Reading a minibinder's interface with a universal stress protein

A phenylalanine, its greasy ring carried on a helix beside a beta strand, is the most distinctive residue of this site. It belongs to the target, a universal stress protein from Gracilibacillus, and the binder is a minibinder of 92 residues.

Target sequence: MRYQNILLAVDGSDHALRATAHAIKFVKNVREYNLDVVIVIKTHLNENNSFNMATTVEEKLKLTKRKLKKAGVHFRTV

Starting binder sequence: SDDDLGYIVVLGYGADSPDVVRAAAQTAIARLRRKGATKRQVRAYIRQLDRNQREFERTPLFRDYSPKLQRRVRRFFKLQRKLAREYLAELP

The two are predicted to dock like this:
Amino acid sequence: MRYQNILLAVDGSDHALRATAHAIKFVKNVREYNLDVVIVIKTHLNENNSFNMATTVEEKLKLTKRKLKKAGVHFRTV
Amino acid sequence: SDDDLGYIVVLGYGADSPDVVRAAAQTAIARLRRKGATKRQVRAYIRQLDRNQREFERTPLFRDYSPKLQRRVRRFFKLQRKLAREYLAELP
């Protein structure tokens, strides 16, 4: 496959973890790639009782970054 | 060069969250704005989006997506084209 410019959008859900695994699989099949990681925060959450969810999202984002690093995948957060 | 302009999208969260698609498309177009793309380059970007979408839709990764996620990928490309055309109209 030729050069591919890839955007991985994550929010800390189980789908984000599966998408990370899929992104890793995909970049392993291309010769050259650019991977940008974008964080999406759901703005309709009530801030008064949502800080635990924000902490959970942050922890899962760190897991996404660790998975990419362990797989030897270069990426940039945007 | 032109090879670097289009994105292939891997959508990674909740089936009912359109915010991912919007954020991804806006990020892609913000990249063009930061690079100071010319009219010619923006037109080339739109052509590359069409090619990238066709190539991505043939991959096993896309085929494994649910129909709902496949629609989000198509919306991502459609929104990128819309935003790119709006940016194109701003250029002299």
């Amino acid at each position: 496959m030729r050069y591919q410019n890839i955007l991985l959008a994550v929010d800390g859900s189980d789908h984000a973890l599966r998408a990370t695994a899929h992104a890793i699989k995909f970049v392993k099949n291309v010769r050259e790639y650019n991977l940008d990681v974008v964080i999406v925060i759901k703005t309709h959450l009530n801030e008064n009782n949502s800080f635990n969810m924000a902490t959970t999202v942050e922890e899962k984002l760190k897991l996404t970054k660790r998975k990419l690093k362990k797989a030897g995948v270069h990426f940039r957060t945007v | 060069s032109d090879d670097d302009l289009g994105y292939i999208v891997v959508l990674g969260y909740g089936a009912d969250s359109p915010d991912v698609v919007r954020a991804a498309a806006q990020t892609a177009i913000a990249r063009l704005r930061r690079k100071g793309a010319t009219k010619r380059q923006v037109r080339a970007y739109i052509r590359q989006l069409d090619r990238n979408q066709r190539e991505f839709e043939r991959t096993p990764l896309f085929r494994d997506y649910s129909p709902k996620l496949q629609r989000r990928v198509r919306r991502f490309f459609k929104l990128q084209r819309k935003l790119a055309r709006e940016y194109l109209a701003e250029l002299p």

Every structure and binding outcome here is a computational estimate, and none has been measured. Each mutant is made from and compared with the parent sequence, meaning the best design up to that point. Replacements are always in the binder.

1. What is the expected effect of Arg51→Tyr on binding? It is expected to have essentially none. Position 51 lies in the binder's second helix, where neither arginine nor tyrosine keeps hold of the target, so trading a charge for an aromatic ring probably matters little. Binder Val20 loses its packing against target Ala9 at no evident cost, and the parent sequence stays.

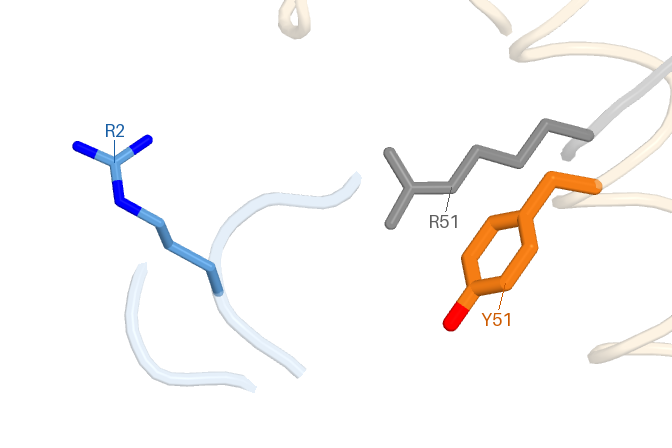
Arg51→Tyr is shown with target Arg2, with the old side chain in gray, the new one in orange and target residues in blue. In every panel, a dashed line is a polar contact in that particular model; the description keeps to bonds found in a majority of the models.

2. Do Asp4→Glu, Leu11→Arg and Tyr13→Leu together weaken or strengthen the binder's grip? They are predicted to weaken it. In the parent sequence, loop residue Asp4 makes a backbone hydrogen bond to target Asn5, while Leu11 in the first strand grazes target Ala19 and loop residue Tyr13 grazes target His15. The mutant cannot be placed reliably on the target. A charged arginine may suit the nonpolar surroundings of position 11 poorly, but the replacements cannot be judged separately, and all are dropped.

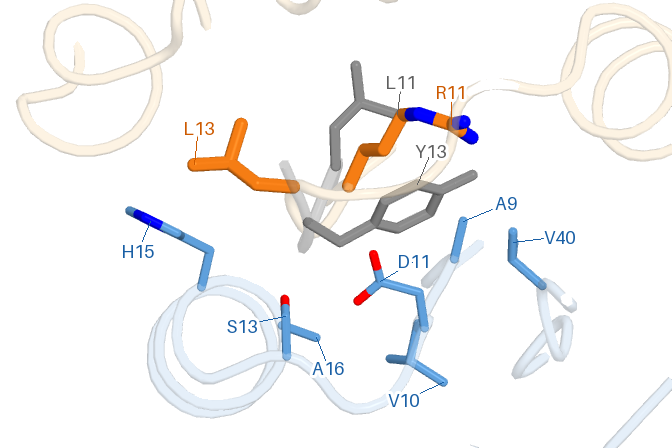
Tyr13→Leu and Leu11→Arg are shown with target Ala9, Val10, Asp11, Ser13, His15, Ala16 and Val40.

3. At a best estimate, do Gly14→Asp and Leu61→Met strengthen, weaken or preserve binding? They preserve it, by this estimate. Loop residue Gly14 only brushes target Ser13 and His15, and aspartate makes no lasting contact there. In the binder's third helix, methionine rests against target Phe26 as leucine does, suggesting that either flexible, greasy side chain can cover the ring. The parent sequence is unchanged.

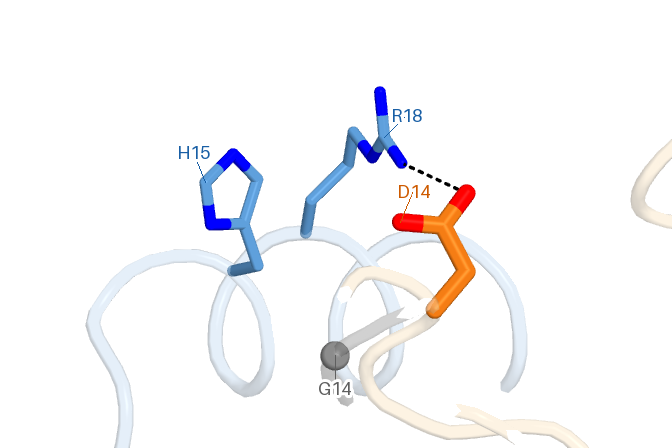
Gly14→Asp is shown with target His15 and Arg18.

4. With Val10→Ile and Tyr13→Ala, does the binder become less sticky toward the target? No, it is predicted to become stickier. Val10, in the first strand, is held by backbone hydrogen bonding to target Leu7. Isoleucine keeps this, extends the pairing to target Ala9, and nestles among target Ile6, Leu8, Ala23 and Phe26. Its extra carbon plausibly helps fill the hydrophobic groove between the target's strand and helix. Ala13 lightly touches target Asp11 and Ser13 as well as His15, and shedding the bulky ring may also help. Both replacements enter the parent sequence.

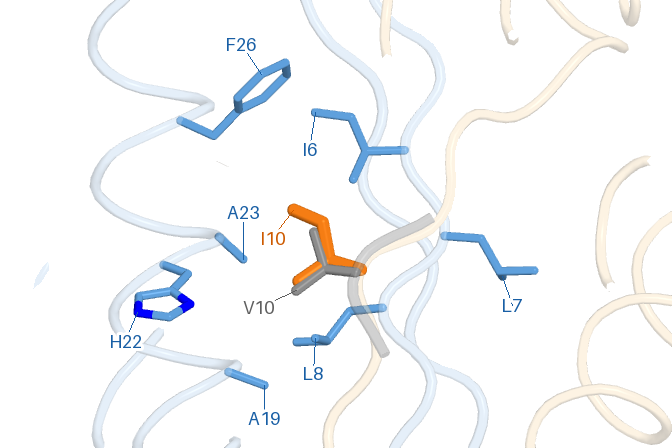
Val10→Ile is shown with target Ile6, Leu7, Leu8, Ala19, His22, Ala23 and Phe26.

5. How are Tyr7→Leu and Glu55→Asp expected to affect binding? They are expected to diminish it. Tyr7, in the loop before the binder's first strand, lies against target Asn5, Ile6, Leu7 and Asp36 and hydrogen bonds to Asp36. Glu55, in the second helix, forms a salt bridge with target Arg2. Leucine has no ring or hydroxyl, and aspartate has a shorter reach, so either could contribute. The mutant has no dependable bound arrangement and is set aside.

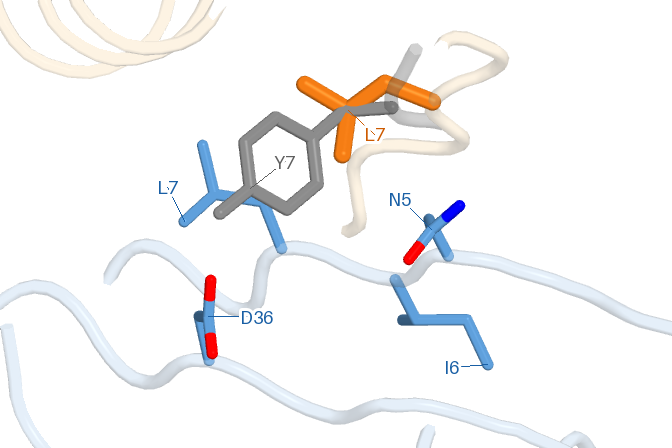
Tyr7→Leu is shown with target Asn5, Ile6, Leu7 and Asp36.

6. Does Tyr7→Arg loosen or tighten the grip? It loosens it greatly, in the prediction. Arginine might seem a natural partner for target Asp36, yet this lone replacement leaves the binder without a trustworthy position on the target. The likely lesson is that tyrosine's flat ring against target Ile6 and Leu7 matters along with its hydrogen bond, and a flexible charged chain cannot stand in for both. Tyr7 stays.

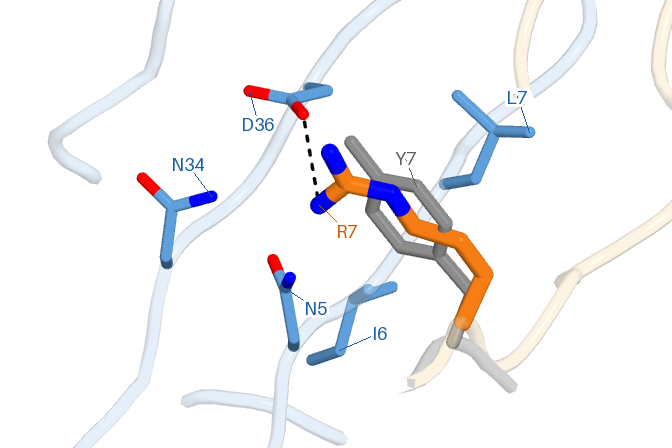
Tyr7→Arg is shown with target Asn5, Ile6, Leu7, Asn34 and Asp36.

7. Would you estimate that Asp4→Asn, Gly6→Thr and Asn52→Arg strengthen, weaken or preserve binding? They strengthen it, by the computed estimate. Loop positions 4 and 6 both keep their backbone hydrogen bonds to target Asn5, and the neutral Asn4 now also leans on target Tyr3. In the second helix, Arg52 just reaches target Gln4, where asparagine has no regular partner. Threonine may also steady the loop, being less flexible than glycine. The credit cannot be divided, and all three are carried forward.

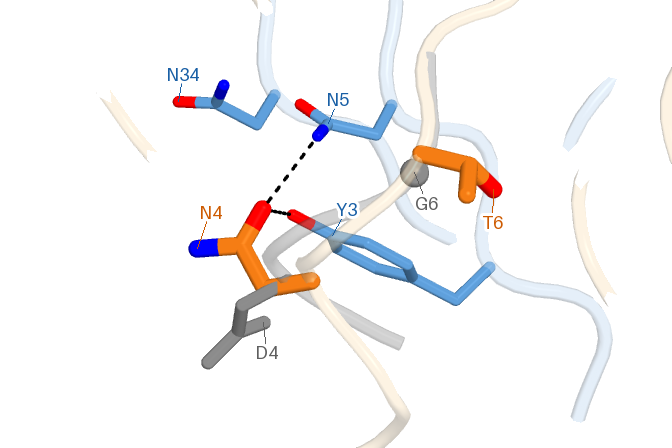
Asp4→Asn and Gly6→Thr are shown with target Tyr3, Asn5 and Asn34.

8. Do Asn4→Leu, Tyr7→Gln and Asp19→Ala make the binder less sticky? Yes, far less sticky, as modelled. In the parent sequence, Asn4 engages target Tyr3 and Asn5, Tyr7 spans the patch from target Asn5 to Asp36, and Asp19 in the first helix skims target Val40, Lys42 and Thr43. No convincing complex emerges for the mutant, which is discarded. Glutamine can hydrogen bond but has no ring, so position 7 is a reasonable suspect, although the other replacements may share the blame.

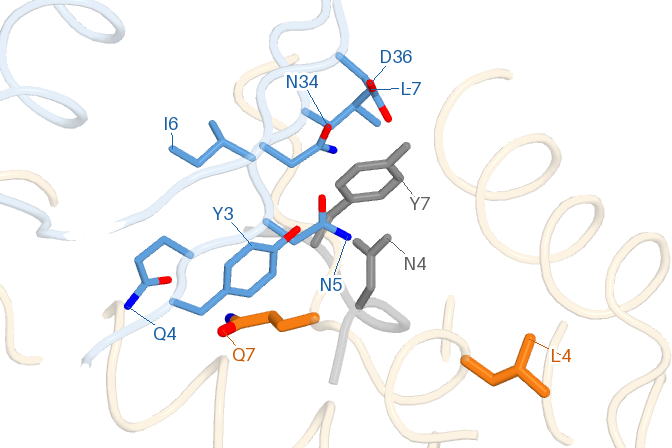
Tyr7→Gln and Asn4→Leu are laid onto the parent sequence's pose, with target Tyr3, Gln4, Asn5, Ile6, Leu7, Asn34 and Asp36.

9. What should we expect Asp3→Asn to do to binding? It is expected to have little or no effect. This loop position near the binder's amino terminus does not engage the target with either side chain, so its charge seems dispensable. Elsewhere, binder Gly14 gains a backbone hydrogen bond to target Ser13, while binder Asn4 loses its bond to target Asn5. The parent sequence keeps Asp3.

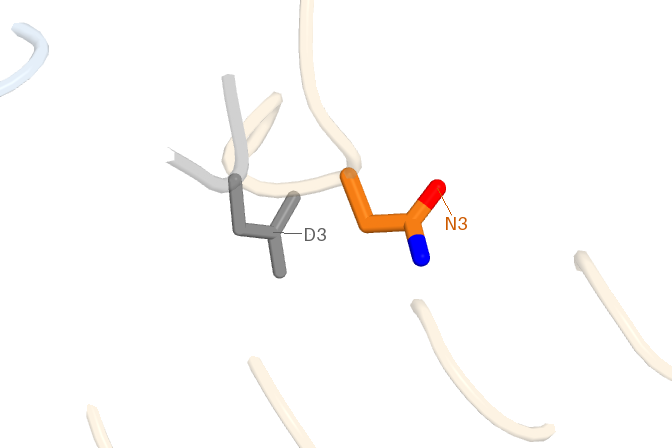
Asp3→Asn is shown, with no target residue close enough to be drawn.

10. Does Ala13→Ser weaken or strengthen the hold on the target? Neither, as the predicted hold is essentially unchanged. Serine brushes target Asp11, Ser13 and His15 just as alanine does, and its hydroxyl finds no steady hydrogen bond. This polar target loop appears to accept either small side chain, and alanine remains.

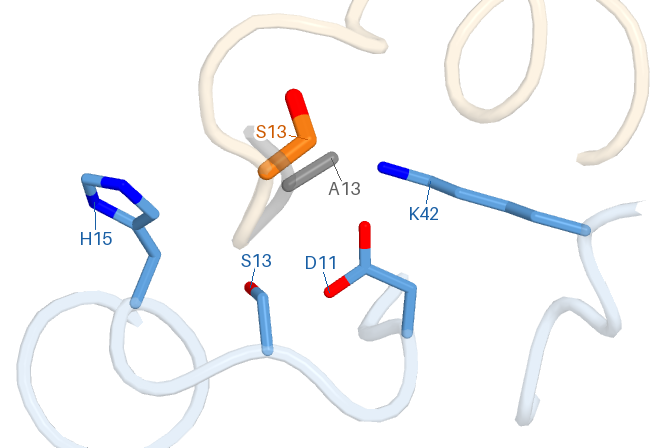
Ala13→Ser is shown with target Asp11, Ser13, His15 and Lys42.

11. Are Leu11→Tyr, Ala23→Val and Tyr65→Val estimated to strengthen, weaken or preserve binding? They weaken it, by this estimate. Tyr11 merely grazes target Ala9 and Ala19, like leucine. In the first helix, Val23 adds target Val38 to alanine's contact with Val40, while loop residue Val65 gives up tyrosine's light touch on target His22. Binder Asp19 gains packing and hydrogen bonds with target Thr43. However, binder Thr6 loses its bond to target Asn5, binder Ile8 its packing against target Ile6, and binder Arg31 its salt bridge to target Asp36. Gains at one end of the interface may come at the other's expense, and the mutant is not kept.

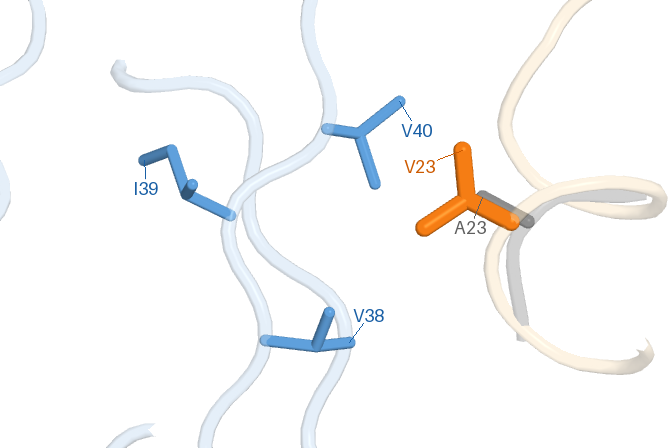
Ala23→Val is shown with target Val38, Ile39 and Val40.

12. With Leu11→Phe, Gly12→Ala and Ala13→Phe, is the binder less sticky? Yes, it is predicted to be less sticky. In the parent sequence, Gly12 pairs its backbone with target Ala9 and Asp11 just beyond the binder's strand, while Leu11 and Ala13 touch the target only lightly. The mutant's placement is uncertain. Glycine permits close approaches and backbone angles that other residues resist, so adding a methyl group and flanking rings may crowd this stretch. None of the replacements is tested alone, and none is retained.

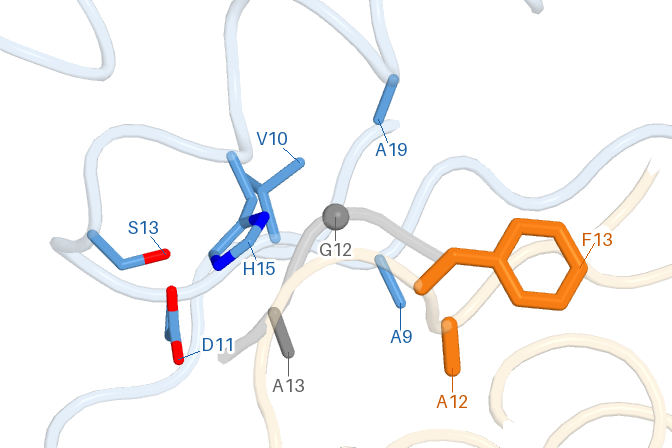
Gly12→Ala and Ala13→Phe are laid onto the parent sequence's pose, with target Ala9, Val10, Asp11, Ser13, His15 and Ala19.

13. What is the expected effect of Ala13→Tyr, Asp19→Met and Leu61→Ser? They are expected to diminish binding. Tyr13 presses against target Asp11 and Met19 against target Lys42, where the old side chains only skim the surface, and binder Thr27 gains contact with target Leu7. Ser61 still meets target Phe26, but offers much less nonpolar surface than leucine. The bond from binder Thr6 to target Asn5 and the salt bridge from binder Arg31 to target Asp36 disappear. These losses may outweigh the added packing, and the parent sequence stands.

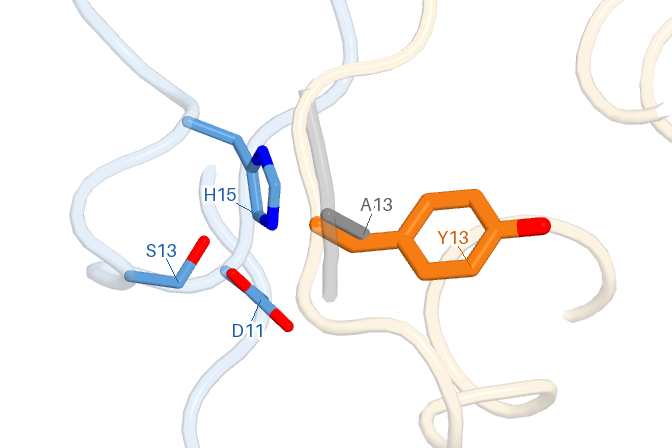
Ala13→Tyr is shown with target Asp11, Ser13 and His15.

14. Does Tyr65→Phe weaken or strengthen the grip? It strengthens it, according to the prediction. Tyrosine in this binder loop hardly reaches target His22, whereas phenylalanine settles against it. Binder Gly14 also gains a backbone hydrogen bond to target Ser13. The side chains differ only by a hydroxyl, whose removal probably lets the ring sit closer without burying a polar group. Phe65 joins the parent sequence.

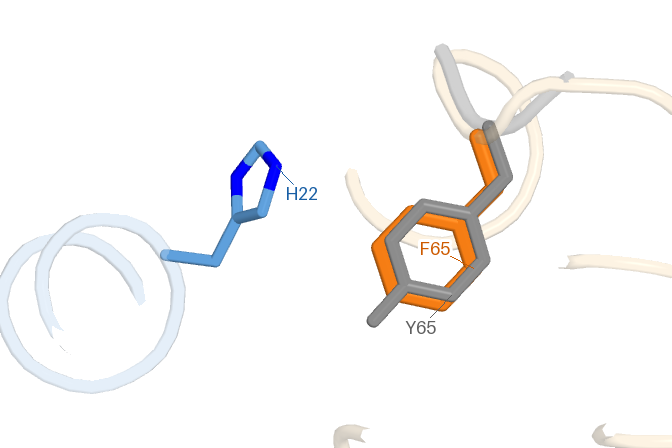
Tyr65→Phe is shown with target His22.

15. What is your estimate for Arg52→Asp, Glu55→Arg and Leu61→Pro: stronger, weaker or preserved binding? It is weaker, by the computed estimate. Asp52 loses arginine's slight contact with target Tyr3 and Gln4, and position 55 has no stable target partner in either this mutant or its parent sequence. Leu61 covers target His22 and Phe26, but proline keeps only Phe26 and may disturb the third helix. New packing of binder Val20 against target Asp11 and binder Phe56 against target Phe26 apparently fails to compensate, and the replacements are dropped.

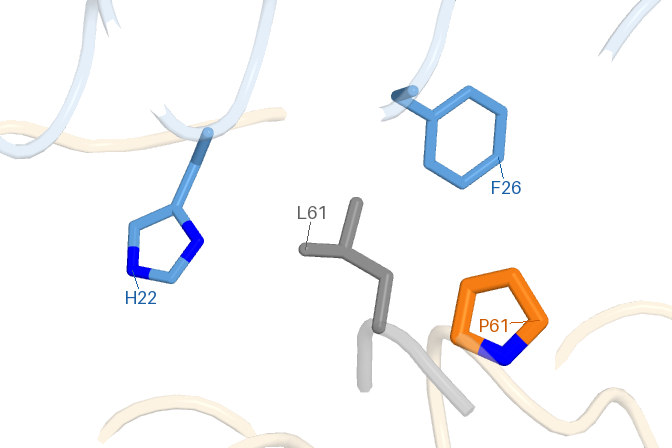
Leu61→Pro is shown with target His22 and Phe26.

16. Do Val9→Pro and Pro18→Asp leave the binder less sticky? No, it is predicted to become much stickier. In the first strand, Pro9 makes less contact with target Leu7 than valine does, and position 18 in the first helix stays clear of the target either way. The gains lie nearby: binder Leu11 packs against target Ala9, and the backbones of binder Gly12 and Ala13 bond to target Ala16 and Ala9, respectively. Binder Ile8 loses target Ile6, binder Gly12 loses target Asp11, and binder Val20 loses target Ala9. Moving a proline may reshape the strand and following loop, but the replaced residues' own contacts do not explain the gain. Both replacements are kept.

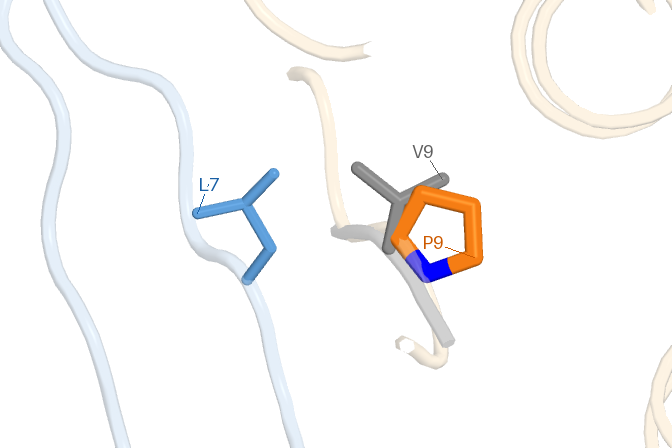
Val9→Pro is shown with target Leu7.

That mutant is the best design overall, with a confidently modelled interface and far better predicted binding than the start. It carries Asp4→Asn, Gly6→Thr, Val9→Pro, Val10→Ile, Tyr13→Ala, Pro18→Asp, Asn52→Arg and Tyr65→Phe.

Final binder sequence: SDDNLTYIPILGAGADSDDVVRAAAQTAIARLRRKGATKRQVRAYIRQLDRRQREFERTPLFRDFSPKLQRRVRRFFKLQRKLAREYLAELP

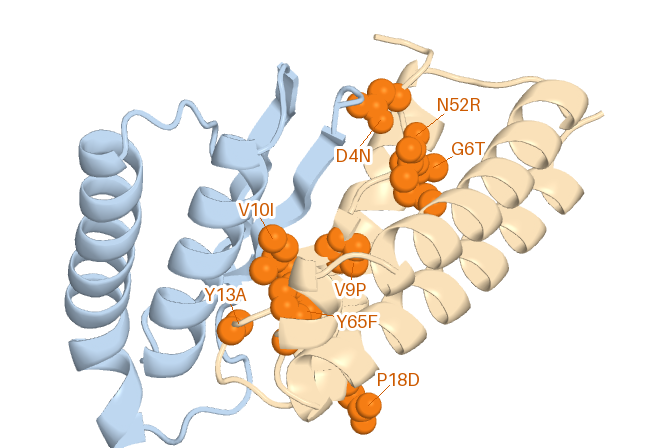
The whole final complex is shown with the target in pale blue, the binder in pale orange and the side chains that differ from the start as orange spheres.

For this target, the predictions favor a binder that pairs its backbone along target Asn5, Leu7 and Ala9, here through binder Ile8, Ile10, Gly12 and Ala13. They favor tyrosine at binder position 7, with its ring against target Ile6 and Leu7 and a hydrogen bond to Asp36, and isoleucine at position 10, between the target's strand and helix. Target His22 and Phe26 suit nonpolar cover from binder Ile8, Leu61 and Phe65. At the edges, binder Asn4 meets target Tyr3, binder Val20 rests against target Val40, and binder Asp64 forms a salt bridge with target Lys25. Pro9 and Asp18 are favored as a pair.

The clearest thing to avoid, by these predictions, is replacing binder Tyr7. With less certainty, because the replacements come in groups, they also disfavor losing binder Gly12, putting aromatic rings at positions 11 and 13 or arginine at 11, and placing serine or proline at 61.